The target is an excisionase family DNA binding protein from Verrucomicrobiaceae.

Target sequence: MPPIRNIEPQNTMEHTEDRLISLAQAGERLSLSKRAIYRLIAKGDLPRPVKVGGATRLYASDITHYLVNLKSARK

Starting nanobody (both chains are numbered sequentially): QVQLQESGGGLVQAGGSLRLSCAASGSDFSTWSMGWYRQAPGKLRELVAAIGSEGGTMYADSVKGRFTISRDNAKNTVYLQMNSLKAEDTAVYYCNAWVRERGRLEPYWGQGTQVTVSS

Predicted structure:
Amino acid sequence: MPPIRNIEPQNTMEHTEDRLISLAQAGERLSLSKRAIYRLIAKGDLPRPVKVGGATRLYASDITHYLVNLKSARK
Amino acid sequence: QVQLQESGGGLVQAGGSLRLSCAASGSDFSTWSMGWYRQAPGKLRELVAAIGSEGGTMYADSVKGRFTISRDNAKNTVYLQMNSLKAEDTAVYYCNAWVRERGRLEPYWGQGTQVTVSS
């Protein structure tokens, strides 16, 4: 494992967050439409998205959190 | 303010065990969902385990049967028991919490604790 001799531009080593995904990708993960994803954001059940170059994005960990909450509510 | 403090990381031989703790400050701990993520150099942060406010759990496939997440709401603490450790478990482990503030879920992360598994 080449440690720090070159700082590789994979640039995930400093991040406390995982990768960014589109709202369509979020919908695919949850089997929901993009409109349903916007509704979840508006309700506060997903975090506020970020804008990257005008595109709306969520972090993949936002989706994981949503899934774990759904699973936790089941008995 | 929500603050998360990990402890319990260190150097351990393959096959060994460690127990990570994440102490949380904040008033509504029992309502939070909590998790452990890890990040090895050059890799994306990945889920290890998560636990909901009512005790439901999720595990990454790579750790099922070896790691156990638990919480103690009286102590505002979440734990990760790691058994049968392998070299590929070497990473910085981050505790996180998902807290509802002003009607919105907000993520919080600890600073991380290093786990190093030697052969």

All structures and effects on binding here are a model's predictions, presumably sensible but not measured.

## Positions 33 and 100

What does Ser33→Arg + Arg100→Asp do to the starting binder, our first reference, which has no reliable pose to read contacts from?

The mutant ranks worse and is dropped. It has no reliable pose either, so contacts offer no explanation.

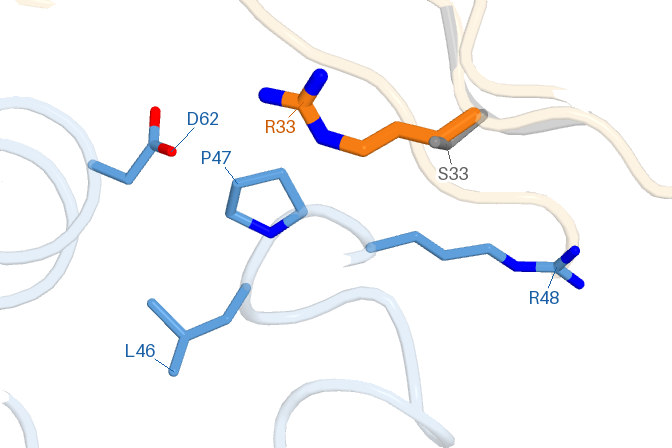
Ser33→Arg near target Leu46, Pro47, Arg48 and Asp62, with the old binder overlaid on the new pose (old side chain gray, new orange, target blue). The close-ups each come from a single predicted structure, whose polar contacts are dashed; the text follows the consensus of the predictions, so the two can differ.

## Position 98

What about Trp98→Leu in CDR3, where the tryptophan has no dependable contacts?

This is predicted to improve binding greatly, and the mutant becomes the reference. A credible pose appears, with Leu98 against target Pro47 and His65. Tryptophan's double ring may be too bulky for this spot.

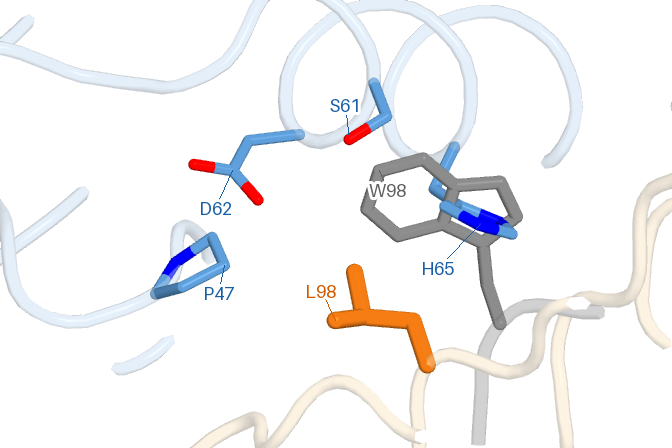
Trp98→Leu with target Pro47, Ser61, Asp62 and His65.

## Positions 54 and 59

In CDR2, Glu54 rests on target Ser72 and forms a salt bridge with Lys75, while Tyr59 grazes Asn11 and Met13. How does Glu54→Tyr + Tyr59→Leu fare?

The predicted effect is strongly negative, so the reference stays. The pose becomes uncertain. Losing the charge pair may contribute, but the mutations cannot be judged separately.

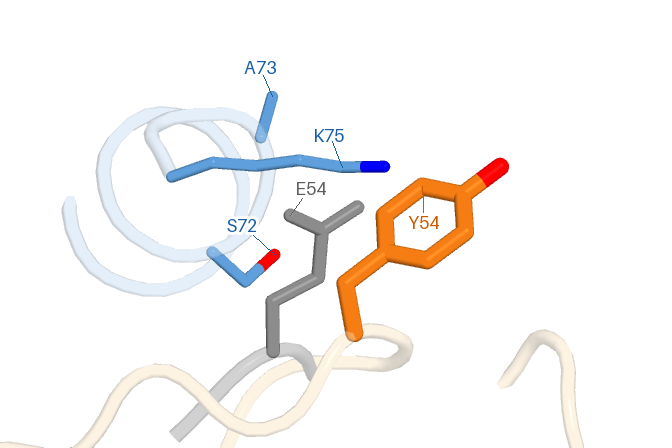
Glu54→Tyr with target Ser72, Ala73 and Lys75.

## Positions 56, 58 and 104

What follows from Gly56→Asn + Met58→Asn + Arg104→Ile? The backbone of Gly56 hydrogen-bonds to target Ser72, Met58 contacts Met13, Leu67, Val68 and Lys71, and Arg104 lies against the similarly charged Arg48.

The mutant ranks far worse and is discarded. The model cannot place it with confidence. One possible cause is that short, polar asparagine suits the largely hydrophobic patch under position 58 poorly.

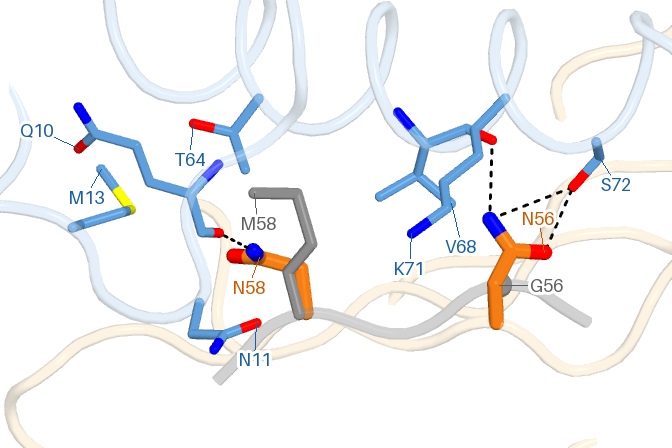
Met58→Asn and Gly56→Asn with target residues including Met13, Val68, Lys71 and Ser72.

## Position 105

Leu105 lies along the target loop at Asp45, Leu46 and Pro47. What does Leu105→Met change?

It is expected to enhance affinity and is carried forward. Met105 keeps those contacts and adds a main-chain hydrogen bond with target Gly44. Binder Arg104 now meets Gly44 and bonds to the Ile41 backbone, and binder Pro107 reaches Pro47. The flexible, unbranched side chain probably lets CDR3 settle closer to the loop.

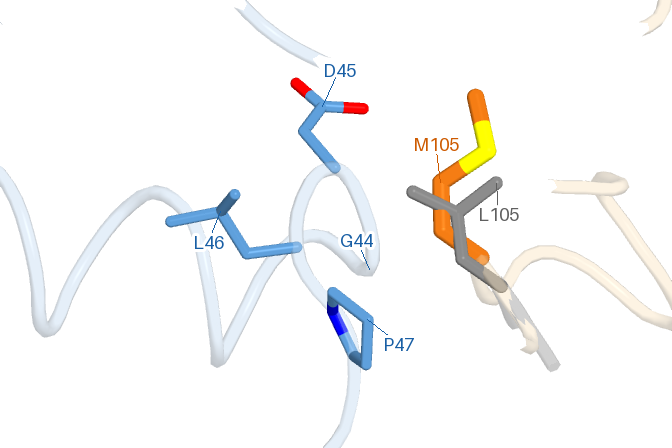
Leu105→Met with target Gly44, Asp45, Leu46 and Pro47.

## Positions 35, 55 and 100

Gly35 and Gly55 only brush target His65 and Ser72, respectively, while Arg100 bonds to the Gly44 backbone and pairs with Asp45. What is the effect of Gly35→Leu + Gly55→Thr + Arg100→Phe?

Binding is predicted to diminish sharply, and none of these is kept. No trustworthy pose remains. Phenylalanine cannot supply arginine's polar bonds, though crowding at either former glycine could also matter.

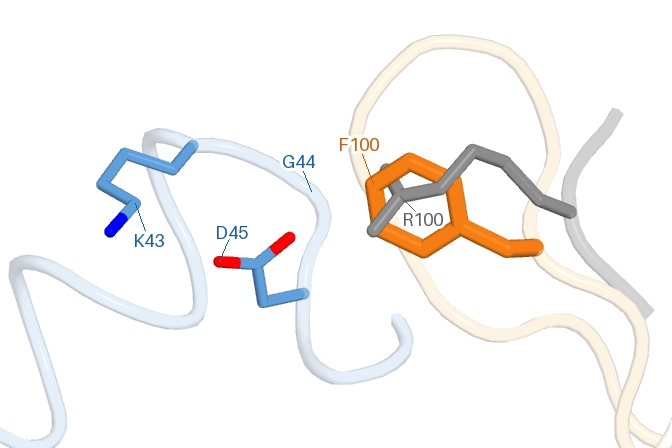
Arg100→Phe, overlaid on the reference pose, with target Lys43, Gly44 and Asp45.

## Position 53

Ser53 hydrogen-bonds through its backbone to target Asn69. What happens with Ser53→Asp?

The ranking is about the same, and serine stays. Asp53 makes the same bond, which likely explains why the side chain matters little.

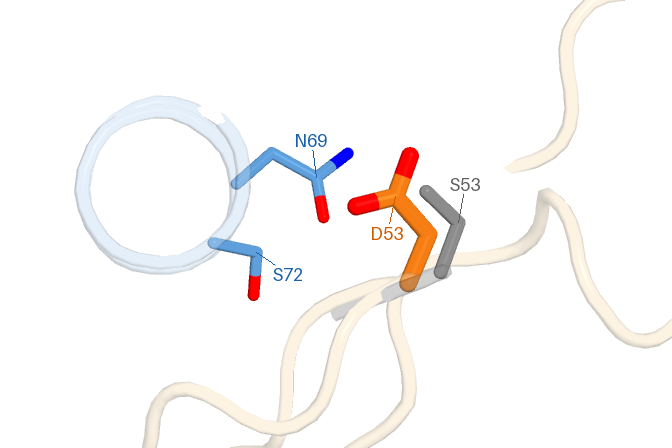
Ser53→Asp with target Asn69 and Ser72.

## Positions 58, 98 and 106

How does Met58→Leu + Leu98→Tyr + Glu106→Gln compare? In the reference, Met58 sits on target Leu67, Val68 and Lys71, Leu98 touches His65, and Glu106 has no lasting partner.

The predicted effect is positive, and all three mutations enter the reference. Tyr98 spans target Pro47, Ser61, Asp62 and His65, hydrogen-bonding to Ser61 and to both the side chain and backbone of Asp62. Leu58 keeps methionine's partners, and Gln106 remains free. The pose shifts, giving up framework contacts with target Thr16 and Asp18. Tyrosine's ring and hydroxyl are a plausible source of the gain, though this mutant does not isolate them.

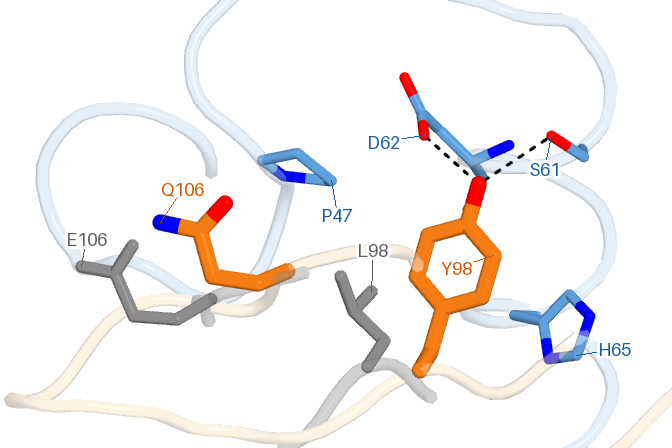
Leu98→Tyr and Glu106→Gln with target Pro47, Ser61, Asp62 and His65.

## Positions 56 and 98

What comes of Gly56→Asp + Tyr98→Phe, given Gly56's backbone bond to target Ser72 and Tyr98's bonds to Ser61 and Asp62?

The pair is predicted to impair binding and is left behind. Asp56 touches target Lys71 and bonds to Ser72, while Phe98 keeps the ring contacts but loses the hydrogen bonds. That suggests the hydroxyl matters, although the aspartate may share responsibility.

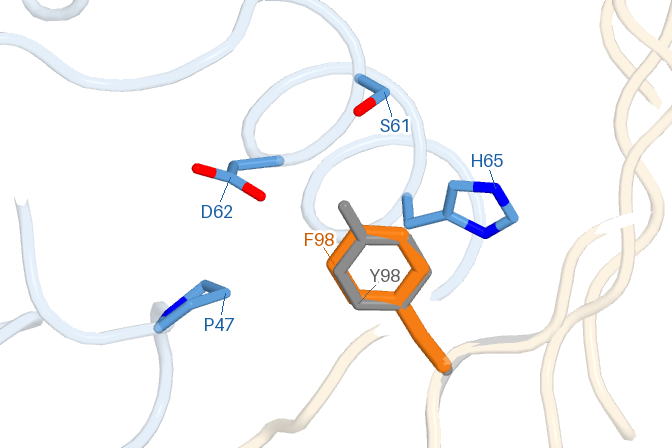
Tyr98→Phe with target Pro47, Ser61, Asp62 and His65, the old binder overlaid on the new pose.

## Positions 54, 98 and 105

Glu54 contacts target Ser72, Tyr98 fills the site between Pro47 and Asp62, and Met105 bonds to the Gly44 backbone. Where does Glu54→Gly + Tyr98→Leu + Met105→Leu rank?

It ranks far below the reference, which stands. Gly54 retains only a backbone bond to Ser72, Leu98 reaches just Pro47 and His65, and Leu105 lacks the Gly44 bond. The shifted pose regains framework bonds to target Thr16 and Asp18, apparently too little to offset the losses.

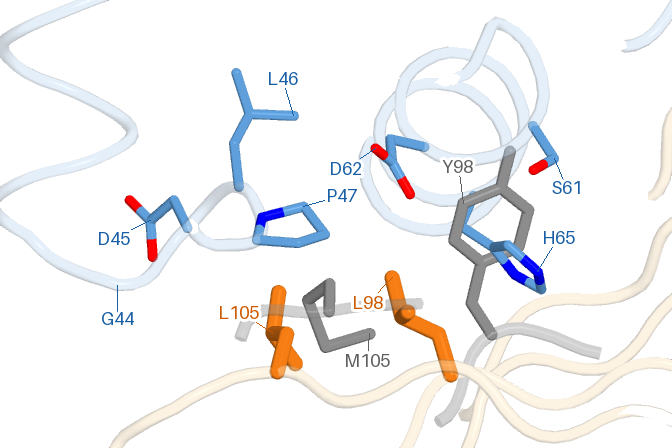
Met105→Leu and Tyr98→Leu with target Gly44 to Pro47, Ser61, Asp62 and His65.

## Position 56

What does Gly56→Pro do, where the glycine backbone bonds to target Ser72?

Predicted binding is essentially unchanged, and the reference keeps glycine. Proline's ring leans on target Lys71 and Ser72, but the hydrogen bond goes, as do binder Ala50's contact with Val68 and Leu58's with Leu67. Gains and losses seem to cancel.

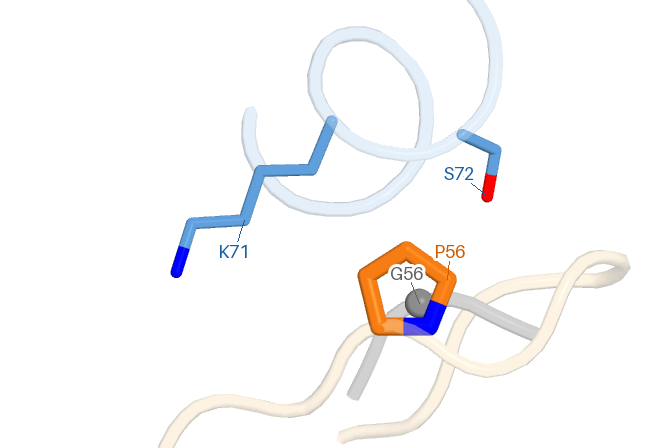
Gly56→Pro with target Lys71 and Ser72.

## Tyrosine 98

How does Tyr98→Ile fare in the site formed by target Pro47, Ser61, Asp62 and His65?

It is expected to reduce affinity greatly, so tyrosine stays. Ile98 touches only Pro47 and His65, and binder Leu58 loses target Leu67 and Lys71. This single mutation shows how much position 98 matters, probably because the site rewards both reach and a polar tip.

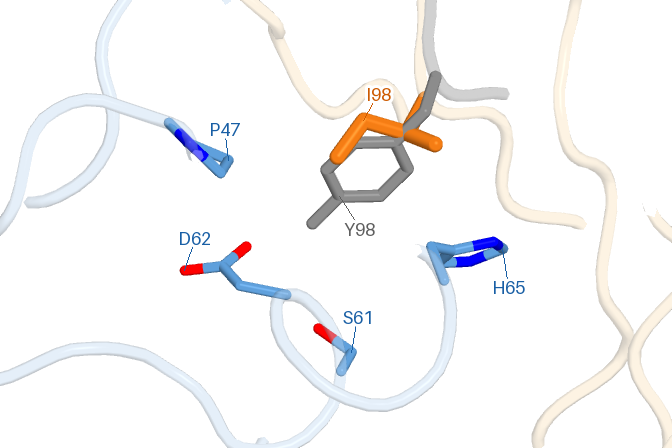
Tyr98→Ile with target Pro47, Ser61, Asp62 and His65.

## Positions 51, 58 and 96

Ile51 skims target Val68, Leu58 covers Leu67, Val68 and Lys71, and Asn96 hydrogen-bonds to His65. What results from Ile51→Phe + Leu58→Arg + Asn96→Lys?

The predicted effect is very negative, and the mutant is set aside. Phe51 still hardly meets the target. Lys96 trades His65 for a bond to Ser61 and a salt bridge with Asp62, and Arg58 keeps Val68 but brings positive charge near Lys71. Repulsion and the accompanying shift in pose may outweigh the new salt bridge.

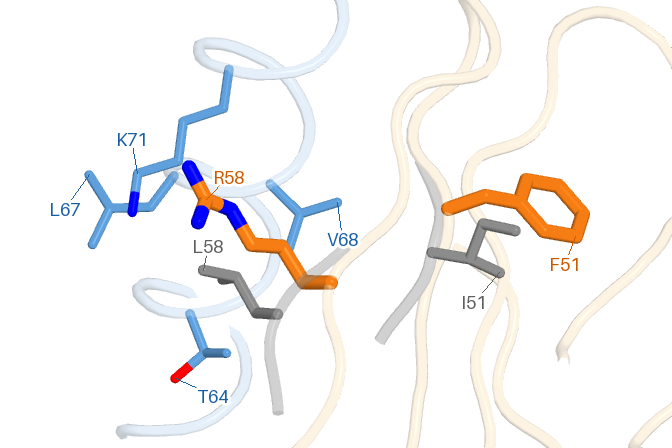
Leu58→Arg and Ile51→Phe with target Thr64, Leu67, Val68 and Lys71.

## Positions 33, 98 and 100

What about Ser33→Thr + Tyr98→Leu + Arg100→His? Ser33 bonds to target His65, Tyr98 to Ser61 and Asp62, and Arg100 to Gly44 and Asp45.

This mutant ranks much worse and is not kept. Its pose is too uncertain to read. Leucine lacks the hydroxyl, and histidine is shorter than arginine and mostly uncharged, so two polar anchors may be weakened together.

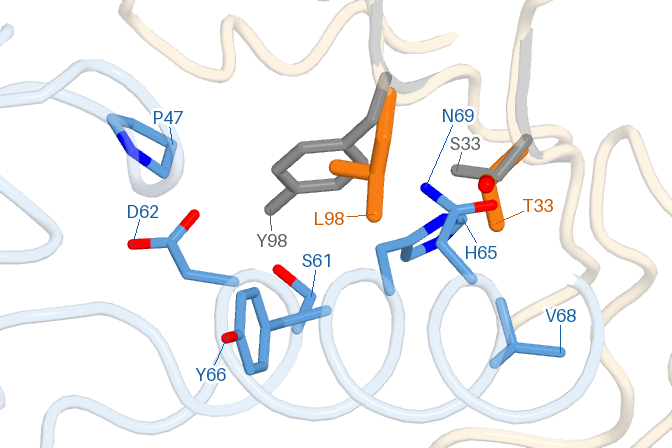
Tyr98→Leu and Ser33→Thr, overlaid on the reference pose, with target residues including Pro47, Asp62 and His65.

## Positions 57 and 104

Thr57's backbone bonds to target Lys71. Arg104 bonds to the backbones of Ile41 and Leu46 and lies against Gly44 and the positive Arg48. What does Thr57→Ile + Arg104→Trp do?

Binding is predicted to diminish, leaving the reference in place. Ile57 merely grazes Val68 and Lys71. Trp104 rests on Ile41 and Arg48 without arginine's hydrogen bonds, and binder Met105 loses its Gly44 bond. Removing the charge clash seems not to repay the lost bonds.

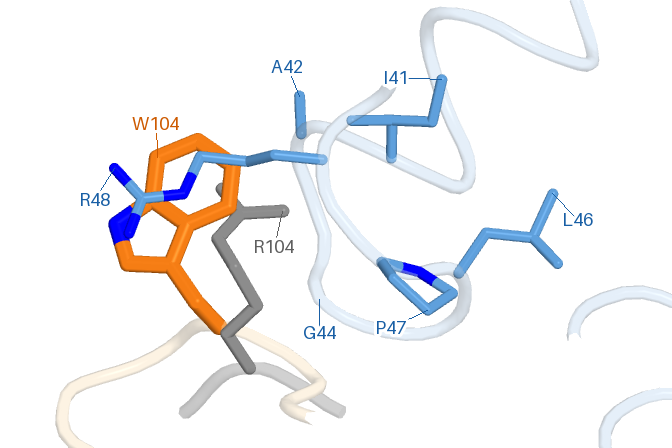
Arg104→Trp with target Ile41, Ala42, Gly44, Leu46, Pro47 and Arg48.

## Positions 52, 96 and 100

How does Gly52→Ala + Asn96→Asp + Arg100→Lys perform? Gly52 lightly touches target Val68, Asn69 and Ser72, Asn96 bonds to His65, and Arg100 holds Gly44 and Asp45.

These mutations are predicted to impair binding severely and are dropped. Ala52 meets Ser72 and Asp96 still bonds to His65, while Lys100 keeps the salt bridge but loses the Gly44 bond. The pose shifts, and binder Ser33, Leu58 and Tyr98 each lose some packing. Small changes may add up, but none can be singled out.

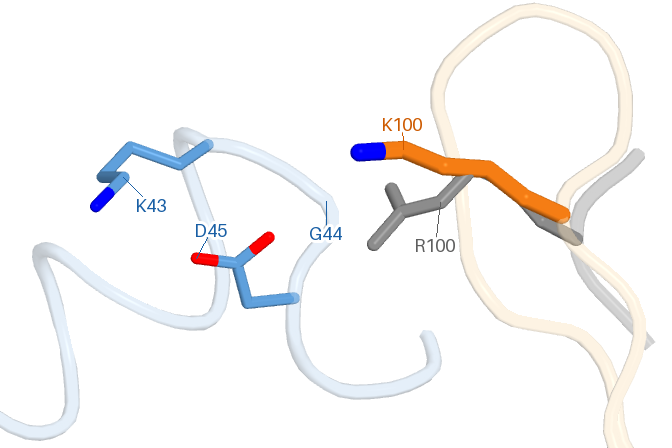
Arg100→Lys with target Lys43, Gly44 and Asp45.

## Position 58

Leu58 nestles against target Leu67, Val68 and Lys71. What is the effect of Leu58→His?

The mutant ranks worse, so leucine remains. His58 makes only glancing contact with Val68 and Lys71. A flat, polar ring probably fits this patch less well than an aliphatic chain.

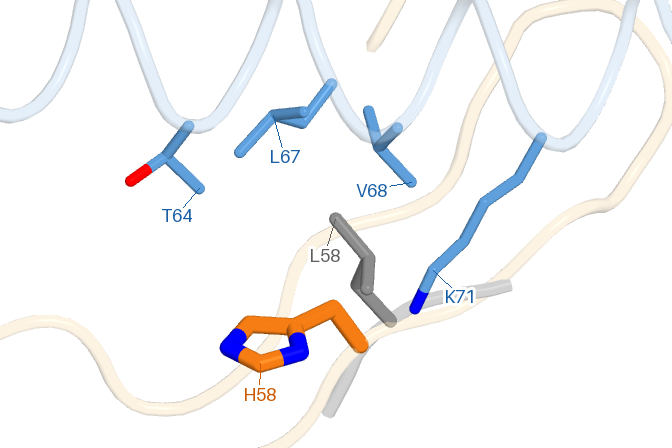
Leu58→His with target Thr64, Leu67, Val68 and Lys71.

## Positions 55 and 56

Gly55 just brushes target Ser72, and Gly56 bonds to it through the backbone. What does Gly55→Tyr + Gly56→Pro do?

The pair is predicted to boost binding and is adopted. Pro56 rests on Lys71 and Ser72, while Tyr55 finds no stable partner. The pose shifts: binder Thr57 loses its bond to Lys71, but framework Arg45 bonds to target Asp18, and framework Glu46 and Leu47 to Thr16. Proline alone made little difference, so the gain seems to need Tyr55, perhaps through loop shape, since direct contacts do not explain it.

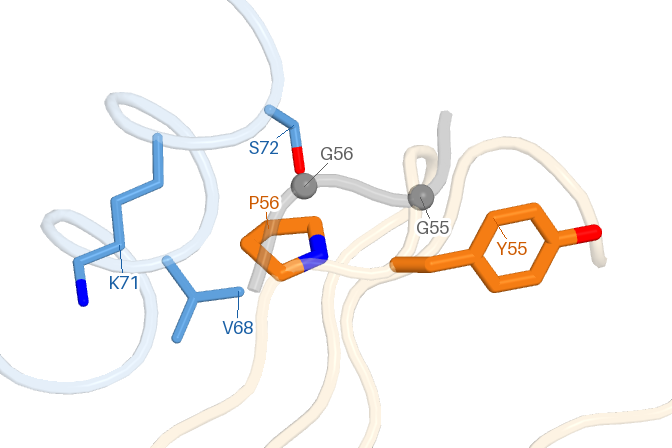
Gly56→Pro and Gly55→Tyr with target Val68, Lys71 and Ser72.

## What this target wants

This last mutant is the best overall, with a confidently modelled interface, and ranks far above the start. It carries Tyr55, Pro56, Leu58, Tyr98, Met105 and Gln106.

Final sequence: QVQLQESGGGLVQAGGSLRLSCAASGSDFSTWSMGWYRQAPGKLRELVAAIGSEYPTLYADSVKGRFTISRDNAKNTVYLQMNSLKAEDTAVYYCNAYVRERGRMQPYWGQGTQVTVSS

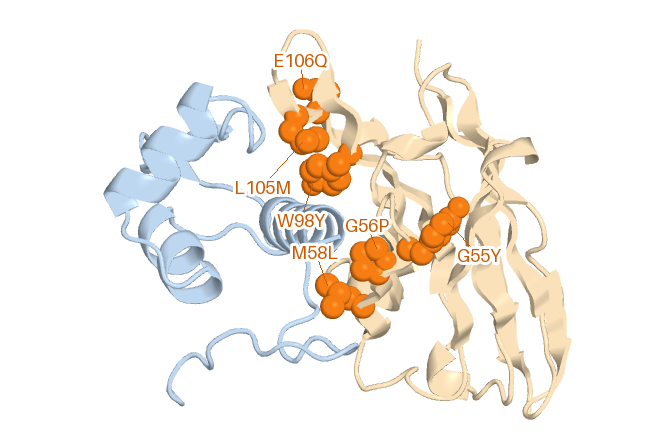
The whole final complex, with the target pale blue, the binder pale orange and side chains that differ from the start as orange spheres.

The predictions favor tyrosine at binder position 98, with its ring against target Pro47 and His65 and its hydroxyl reaching Ser61 and Asp62. Binder Ser33, Tyr37 and Asn96 surround His65 with further hydrogen bonds. Along the target's Gly44 to Pro47 loop, they favor flexible Met105, supported by Arg100, which pairs with Asp45, and Arg104, which bonds to the Ile41 backbone. The arginines were changed only alongside other residues, so their individual worth is less certain.

In CDR2, the predictions favor an aliphatic residue at 58 over target Val68, and the Tyr55 and Pro56 pair, with the proline against Lys71 and Ser72. Binder Tyr59 and framework residues 44 to 47 extend the interface along the target's loop from Asn11 to Arg19.

The predictions argue against tryptophan or isoleucine at 98, against polar or positive side chains at 58, and against giving up the hydrogen bonds that hold CDR3 to the backbone of the target's Gly44 loop.